Biochemist: The target is an LHH domain-containing protein from Bacillota, possibly just one domain of it: MPSKGNGGSGVKGAGKDVNTGSNSSKLVGREVNLDWLGDNYKAVELEGSVKVGGKEIDVSRRVYQRTDIQWDYKSMHSKAKGLSNRELAAKGRPPFVADKNGVETQIELHHLLQKEPGDMVEIFATTHDEYKKILHGLIKDGDSFRNSDTLDKQYNNLRKKYWKWRFNNLD

The starting binder is a nanobody, numbered sequentially along its chain: QVQLVESGGGLVQAGGSLRLSCAASGIIFLITTMAWYRQDPGKQRALVARITFSGSTEYDDSVKGRFTISRDNAKNTVHLQMNSLKPEDTAVYYCNAKLFISPRDYWGQGTQVTVSS

Structure prediction before any mutation:
């Protein structure tokens, strides 16, 4: 059985779960070993909550994370404002990647099945465009979670909290 | 462990039909693109039909209107309904799975389809 789970936060994670004292529930992650994942992904079981309209909403889910994000990279893209990927994550913003042609885009935290709540994947721009075409049709027009004010806010709050958590849990 | 198990191949007379099936396990089927490829002796595998997890389909021109790919997400299976078979459809047919978060395709062991004239 091939294993990629050896660096899991749970094994080293007594200090990584310093989740008390800042938000009512900090995100915590546990790496899950899946033998079919390639070297460029790892799976993390994310646990935690976000606030929407004063309510705590459980946002626990599996996230498939890239293992090859360059955290010290400074994008020339105007949206990066001269910040490194590490500095962007600290502010709750996604990191940048350059494709094979040197075109820079931000990494996206995308729903696997376009459904909130639901498992997610860190996806690079070229992969995202390809798989956007594949993902089309999973949700009928009008059924998108982005049409629900509550679910849209839930997702947006999770995304910002996620990248800040990712900053504290860099590869 | 990822496994793809094909079934439904065999010998059939021209004009007949076969239904190929592929059962997938050990993978996230709901986000997997499934396909059927064929291989002729001495040649590379060629796409016959593809179905994305969202149900979008693509067919080789030679099989359009005769073959239909479908998927059953509850049973983690993909099917190829092969109608109006011709002798030139004779080949080994392979089930293929591609998941965008995996660096490689997964393949079944293949099933022989033989169409007699």
């Amino acid at each position: 059985m091939p294993s990629k789970g050896n660096g899991g936060s749970g094994v080293k994670g007594a200090g990584k779960d310093v989740n008390t004292g800042s938000n009512s529930s900090k995100l915590v992650g546990r790496e899950v070993n899946l033998d079919w994942l390639g070297d460029n992904y790892k799976a993390v079981e994310l646990e935690g909550s976000v606030k929407v309209g004063g309510k705590e909403i459980d946002v626990s889910r599996r996230v498939y994370q890239r293992t090859d994000i360059q955290w010290d990279y400074k994008s020339m893209h105007s949206k990066a404002k001269g910040l490194s990927n590490r500095e962007l994550a600290a502010k709750g913003r996604p990191p940048f990647v350059a494709d094979k042609n040197g075109v820079e885009t931000q990494i996206e935290l995308h729903h696997l099945l376009q459904k909130e709540p639901g498992d997610m994947v860190e996806i690079f721009a070229t992969t995202h465009d390809e798989y956007k075409k594949i993902l089309h049709g999973l949700i009928k027009d009008g059924d998108s979670f982005r049409n629900s004010d509550t679910l849209d806010k839930q997702y947006n709050n999770l995304r910002k909290k996620y990248w800040k958590w990712r900053f504290n849990n860099l590869d | 462990q990822v496994q793809l198990v094909e079934s439904g191949g065999g010998l059939v007379q021209a004009g007949g039909s076969l239904r190929l099936s592929c059962a997938a396990s050990g993978i996230i089927f709901l986000i997997t693109t499934m396909a059927w490829y064929r291989q002729d002796p001495g040649k590379q595998r060629a796409l016959v039909a593809r179905i994305t997890f969202s149900g979008s389909t693509e067919y080789d021109d030679s099989v359009k209107g005769r073959f239909t790919i479908s998927r059953d997400n509850a049973k983690n299976t993909v099917h190829l309904q092969m109608n109006s078979l011709k002798p030139e459809d004779t080949a080994v047919y392979y089930c293929n799975a591609k998941l965008f978060i995996s660096p490689r395709d997964y393949w079944g062991q293949g099933t022989q389809v033989t169409v007699s004239s």

Structural biologist: All the structures and binding effects we discuss are predicted, not measured.

Biochemist: The first design makes F100Y and I101M in the binder's CDR3, where neither original residue has reliable contacts. Does the pair reduce predicted affinity?

Structural biologist: Yes, it seems to decrease. Neither version docks convincingly, so contacts can't say why. The starting sequence remains our baseline.

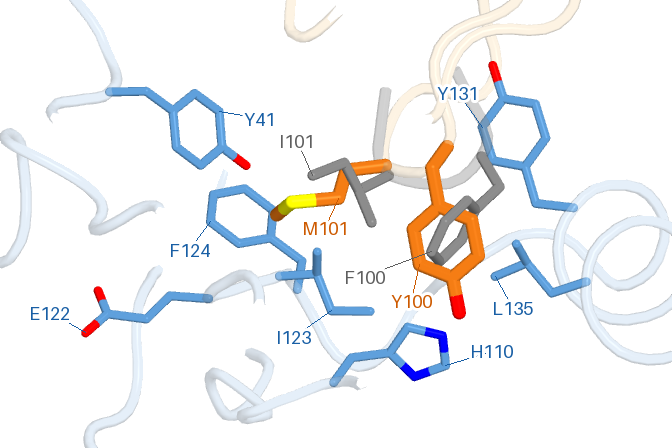
F100Y and I101M near target Tyr41, Ile123 and Tyr131, with the old binder overlaid on the new pose, old side chains gray, new ones orange and target residues blue. Here and below, any dashes link polar atoms that lie close in one sampled model; only those that persist from model to model count as bonds in the text.

Biochemist: Would T52E strengthen the modelled grip? That CDR2 threonine has no established partner.

Structural biologist: No, predicted binding stays roughly where it is. The placement is still uncertain, and we keep threonine.

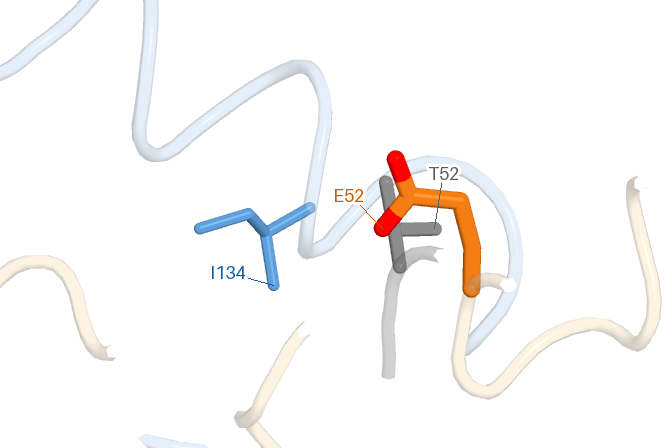
T52E beside target Ile134.

Biochemist: Is predicted binding lost with F53I and S54D, at two more CDR2 positions without known contacts?

Structural biologist: No, it's preserved, though without a trustworthy pose that says little about either side chain. The baseline stands.

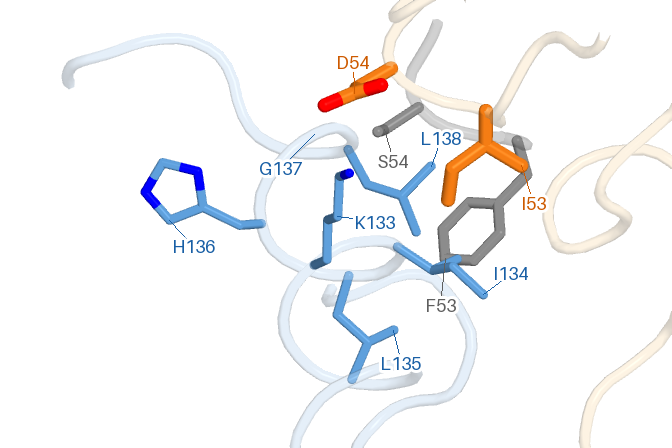
F53I and S54D along target residues Lys133 to Leu138.

Biochemist: In CDR3, Leu99 and Phe100 have no defined contacts. Is the L99V, F100W variant expected to be a poorer binder than the baseline?

Structural biologist: No, a better one, and a credible pose emerges. Val99 rests on target Trp36, while Trp100 lies against target Val121, Ile123 and Tyr131. The broad indole may anchor the loop on that hydrophobic patch, but the mutations arrive together and share the credit. Both enter the baseline.

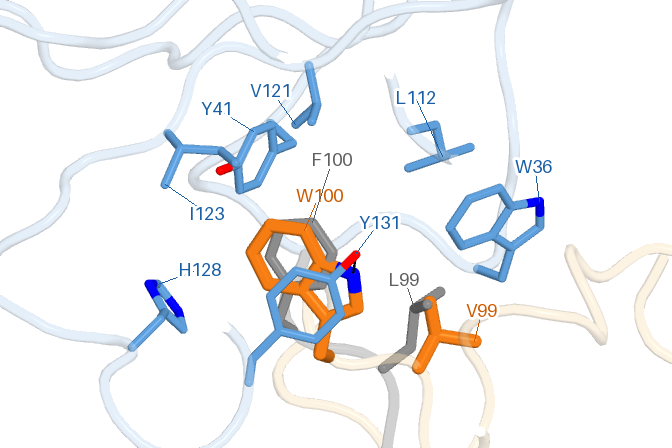
L99V and F100W with target Trp36, Val121, Ile123 and Tyr131.

Biochemist: Binder Ile101 now touches target Trp36, Leu37, Tyr41 and Tyr64. Does I101F lower the computed affinity?

Structural biologist: No, it seems to rise. Phe101 keeps those partners and reaches target Leu112 and Val121, so the ring probably fills this nonpolar pocket more completely. Binder Trp100 gains a hydrogen bond to the target's Leu112 backbone, and binder Arg104 a salt bridge with target Asp39. We carry I101F forward.

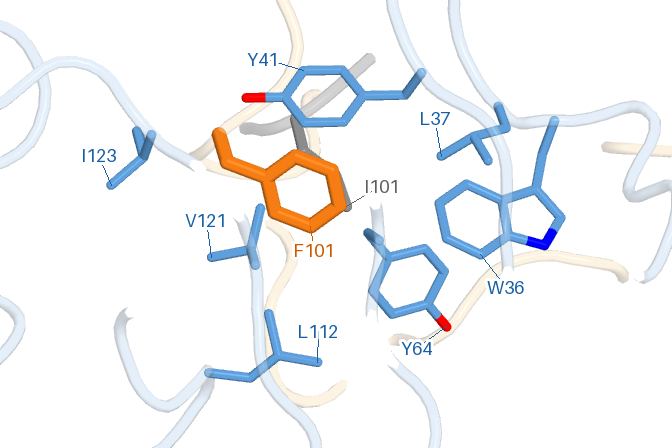
I101F among target Trp36, Leu37, Tyr41, Tyr64, Leu112 and Val121.

Biochemist: Lys98, in CDR3, only grazes target Tyr131. Would K98E tighten predicted binding?

Structural biologist: No, it weakens it greatly. Glu98 finds no lasting partner, the pose moves, and CDR2 loses its packing on target Ile134, Leu135 and Leu138. Losing so faint a contact hardly explains that, so the charge reversal may act indirectly. Lysine stays.

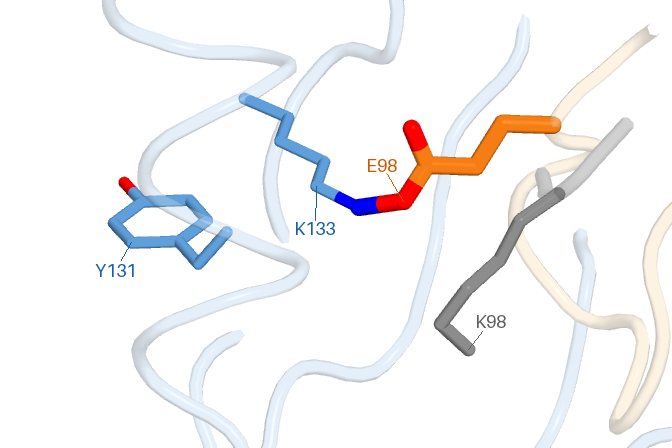
K98E near target Tyr131 and Lys133.

Biochemist: Next are W100A and Y106M in CDR3. Trp100 covers target Leu112, Val121, Ile123, Tyr131 and Leu135 and bonds to the Leu112 backbone. Tyr106 lies on target Trp36 and hydrogen-bonds to its backbone. Is binding lost in the model?

Structural biologist: Yes, it declines steeply, and no reliable pose remains. Removing both rings probably costs packing and hydrogen bonds alike, though I can't divide the blame. We keep neither mutation.

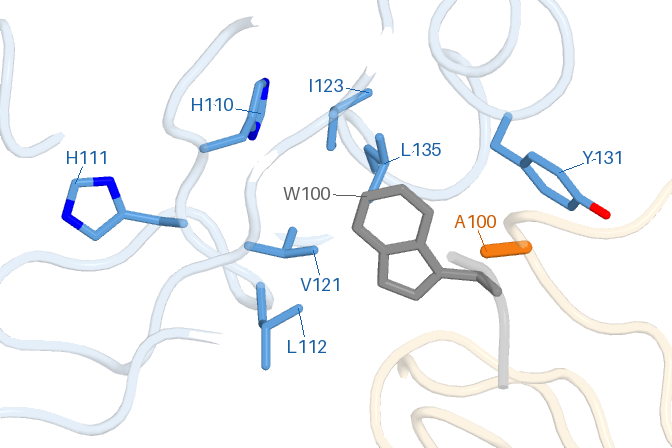
W100A with target Leu112, Val121, Ile123, Tyr131 and Leu135.

Biochemist: Ile28 in CDR1 touches target Trp36, and Phe53 touches target Ile134, Leu135 and Leu138. With I28D and F53L, is the predicted binder poorer than the baseline?

Structural biologist: No, it's better. Asp28 still meets Trp36, and Leu53 retains only Leu135. However, binder Ile31 gains target Trp36, binder Trp100 gains target Ile134, and binder Ser54 hydrogen-bonds to the target's His136 backbone, while Phe101 leaves Trp36. The loops may settle more comfortably, though neither mutation is isolated. This becomes the baseline.

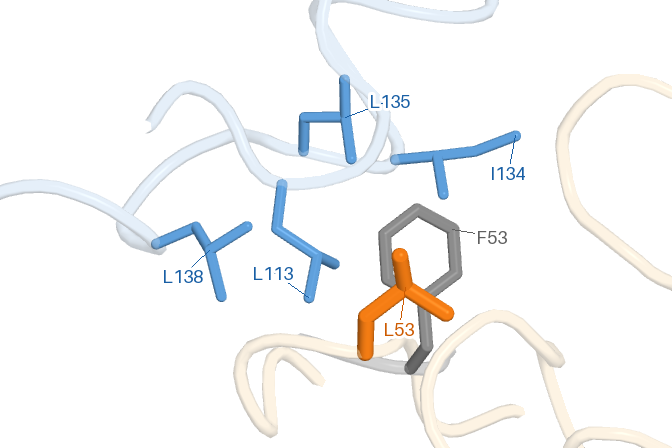
F53L near target Ile134, Leu135 and Leu138.

Biochemist: Do F101M and Y106V reduce expected affinity? Phe101 occupies its pocket, with its backbone bonded to target Tyr131, and Tyr106 holds target Trp36.

Structural biologist: Yes, it appears to drop sharply. Met101 still touches target Leu37, Tyr41 and Tyr64, but misses Leu112, Val121 and the Tyr131 bond. Val106 makes no persistent contact. Either lost ring could be responsible, and both stay in the baseline.

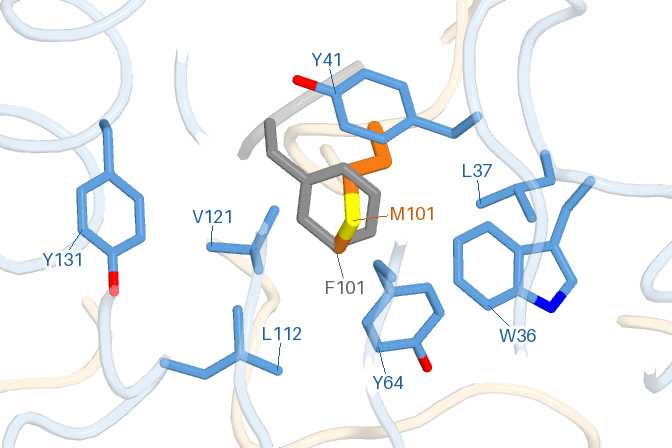
F101M with target Leu37, Tyr41, Tyr64, Leu112 and Val121.

Biochemist: Ile27 in CDR1 leans on target Trp36. Ser54 bonds to the target's His136 backbone and sits against Gly137 and Leu138. Would I27L with S54R strengthen the computed grip?

Structural biologist: No, it's much weaker. Leu27 only brushes Trp36. Arg54 bonds to the backbones of target Leu113 and Leu138 instead of His136, and binder Trp100 loses its hydrogen bond. The long arginine may displace the loops, though I27L could contribute. Both are dropped.

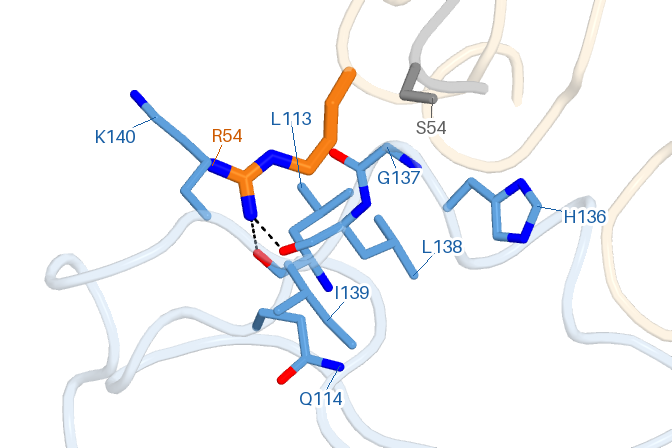
S54R near target Leu113, His136, Gly137 and Leu138.

Biochemist: Arg104, in CDR3, hydrogen-bonds to the target's Leu37 backbone. Does predicted binding suffer with R104Q?

Structural biologist: Yes, severely. Gln104 has no stable partner, and binder Ile31 and Thr52 come away from target Leu113 and Ile134. Arginine's reach and charge probably help secure this edge of the site, so we retain it.

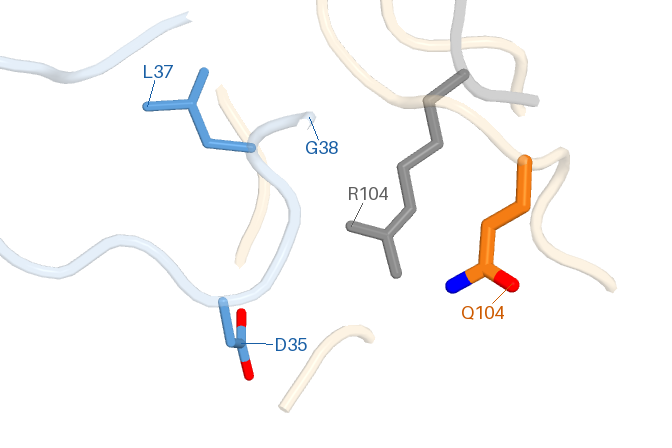
R104Q near target Asp35, Leu37 and Gly38.

Biochemist: K98E comes up again, on a baseline where Lys98 has no consistent target contact. Is this variant a poorer binder in the predictions?

Structural biologist: Yes, far poorer. Glu98 has no regular partner either, but CDR1 and CDR2 contacts rearrange, and binder Asp28 ends up near the like-charged target Asp119. Its own contacts don't explain the loss; perhaps lysine supports the loop's shape or the charge balance. It stays.

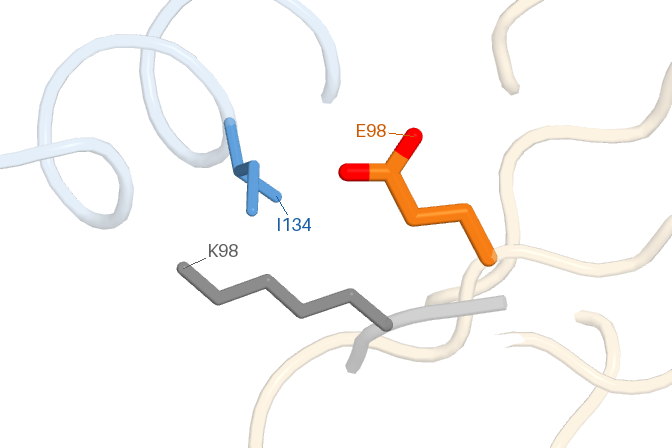
K98E with target Ile134.

Biochemist: Does F101G cut the modelled affinity? Phe101 contacts target Leu37, Tyr41, Tyr64, Leu112 and Val121.

Structural biologist: Yes, it seems to fall a long way. Gly101 makes just a backbone hydrogen bond with target Gly38. The pose changes, and binder Trp100 moves onto target Tyr41 and Tyr64. This single mutation suggests that the pocket needs filling to hold the binder in register. We keep Phe101.

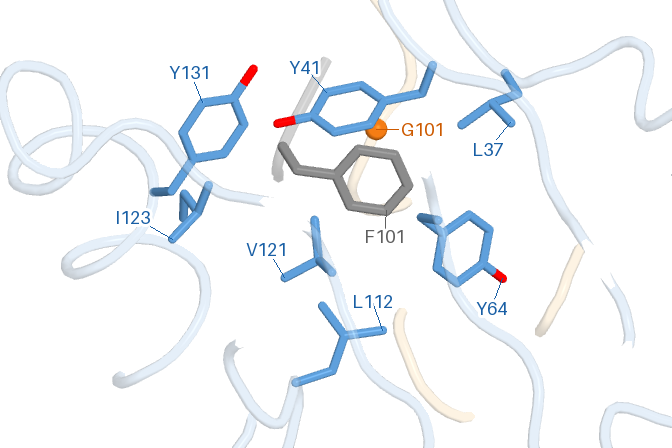
F101G amid target Leu37, Tyr41, Tyr64, Leu112 and Val121.

Biochemist: Pro103, in CDR3, has no sustained contact with the target. Would P103G firm up the predicted grip?

Structural biologist: Yes, it strengthens it. Gly103 has no steady partner either, but neighboring Arg104 now nestles against target Gly38. Trading rigid proline for glycine may let the loop turn more favorably. P103G joins the baseline.

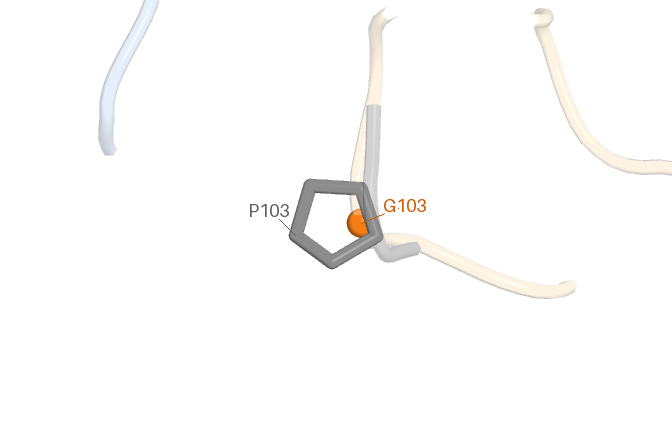
P103G, with no target residue close enough to draw.

Biochemist: Gly26 in CDR1 skims target Asp35 and Trp36, while Trp100 spans its hydrophobic patch and bonds to the target's Leu112 backbone. Is computed binding lost with G26M and W100L?

Structural biologist: Yes, it declines substantially. Met26 hardly reaches Trp36. Leu100 touches only target Tyr131 and Ile134 and cannot supply that hydrogen bond. I suspect the missing indole, although G26M is also present. The baseline is unchanged.

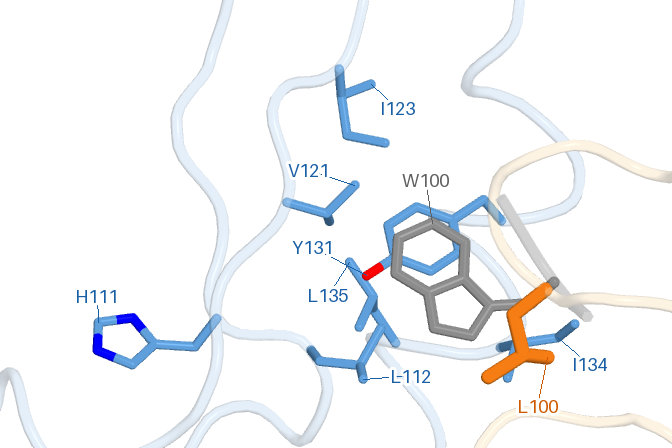
W100L with target Leu112, Val121, Ile123, Tyr131 and Ile134.

Biochemist: W100F and F101I restore the original residues where Trp100 and Phe101 both contact target Leu112 and Val121. Is that predicted to be a poorer binder than the baseline?

Structural biologist: Yes, much poorer. Phe100 gives up target Val121, Ile123 and Leu135, along with the hydrogen bond, and Ile101 no longer reaches Leu112. Hydrophobicity alone seems insufficient without the right size and shape. Neither reversion is kept.

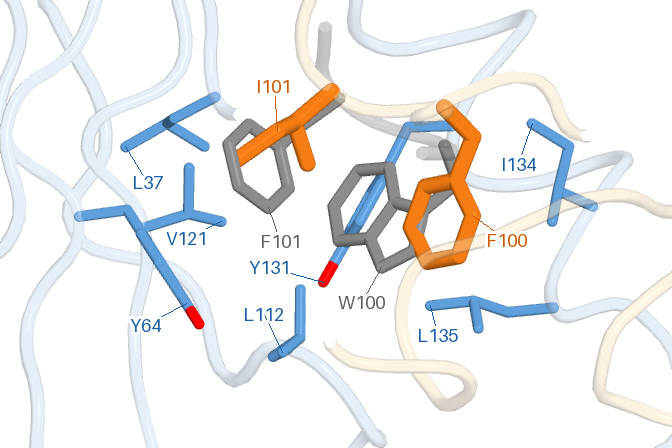
W100F and F101I with target Tyr64, Leu112, Val121 and Tyr131.

Biochemist: Ser54 sits by target Gly137 and Leu138, bonded to the His136 backbone. Does S54L reduce predicted affinity?

Structural biologist: Yes, it appears to fall heavily. Leu54 touches Leu138 but loses Gly137 and the hydrogen bond, and binder Leu53 leaves Leu138. A small hydroxyl-bearing side chain probably suits this exposed backbone better than hydrocarbon bulk. Serine remains.

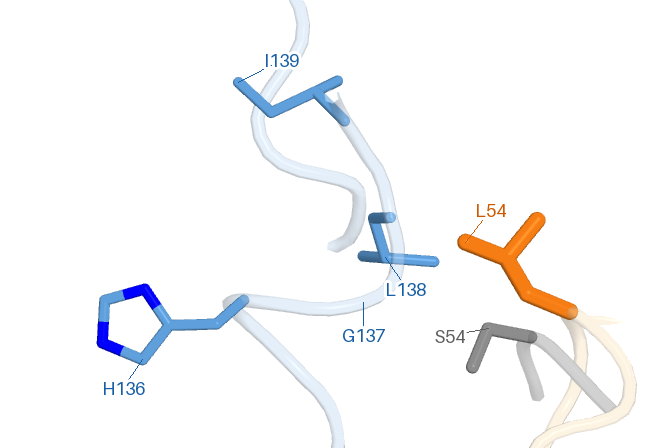
S54L beside target His136, Gly137 and Leu138.

Biochemist: In CDR1, Gly26 is at the fringe of target Asp35 and Trp36, and Ile31 rests on target Trp36, Leu112 and Leu113. Would G26R with I31L strengthen the expected grip?

Structural biologist: No, predicted binding is about level. Arg26 merely grazes Trp36, and Leu31 keeps isoleucine's partners, though binder Arg104 slips off target Gly38. A peripheral change and a conservative swap seem tolerated together, but aren't adopted.

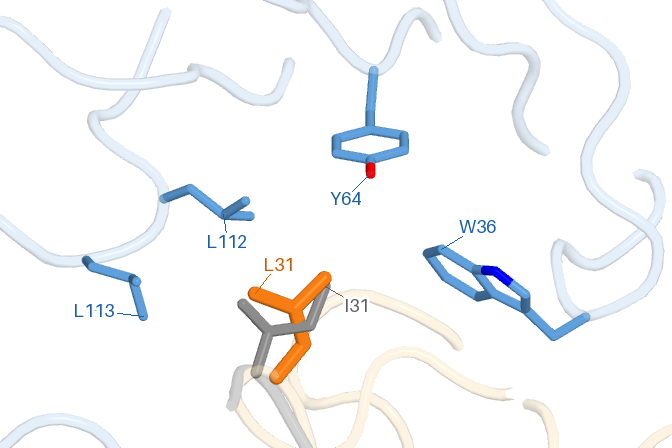
I31L with target Trp36, Leu112 and Leu113.

Biochemist: Which design is best overall?

Structural biologist: The one carrying I28D, F53L, L99V, F100W, I101F and P103G. It has a confident modelled interface and is predicted to bind far better than the start: QVQLVESGGGLVQAGGSLRLSCAASGIDFLITTMAWYRQDPGKQRALVARITLSGSTEYDDSVKGRFTISRDNAKNTVHLQMNSLKPEDTAVYYCNAKVWFSGRDYWGQGTQVTVSS

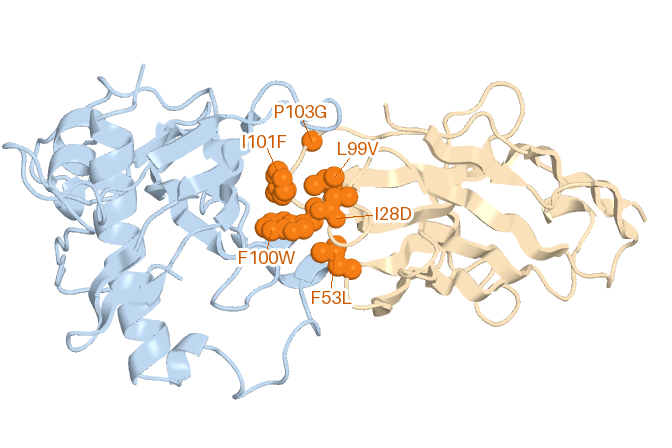
The final complex, with the target pale blue, the binder pale orange and side chains that differ from the start as orange spheres.

Biochemist: So what does this target want from a binder?

Structural biologist: The predictions favor adjacent aromatics in CDR3. Binder Trp100 covers target Leu112, Val121, Ile123, Tyr131 and Leu135 and bonds to the Leu112 backbone. Binder Phe101 fills the pocket of target Leu37, Tyr41, Tyr64, Leu112 and Val121. The evidence is cleaner for 101, since 100 never changes alone.

Around that core, binder Ile27, Asp28, Ile31, Val99 and Tyr106 enclose target Trp36, and Thr52 and Leu53 meet target Ile134 and Leu138. The models also favor hydrogen bonds to the target's backbone from a small Ser54 and a long Arg104, with flexible glycine at 103.

They argue against shrinking the aromatics, putting bulk at 54, swapping Arg104 for glutamine, or making position 98 acidic, even though it makes no steady contact with the target.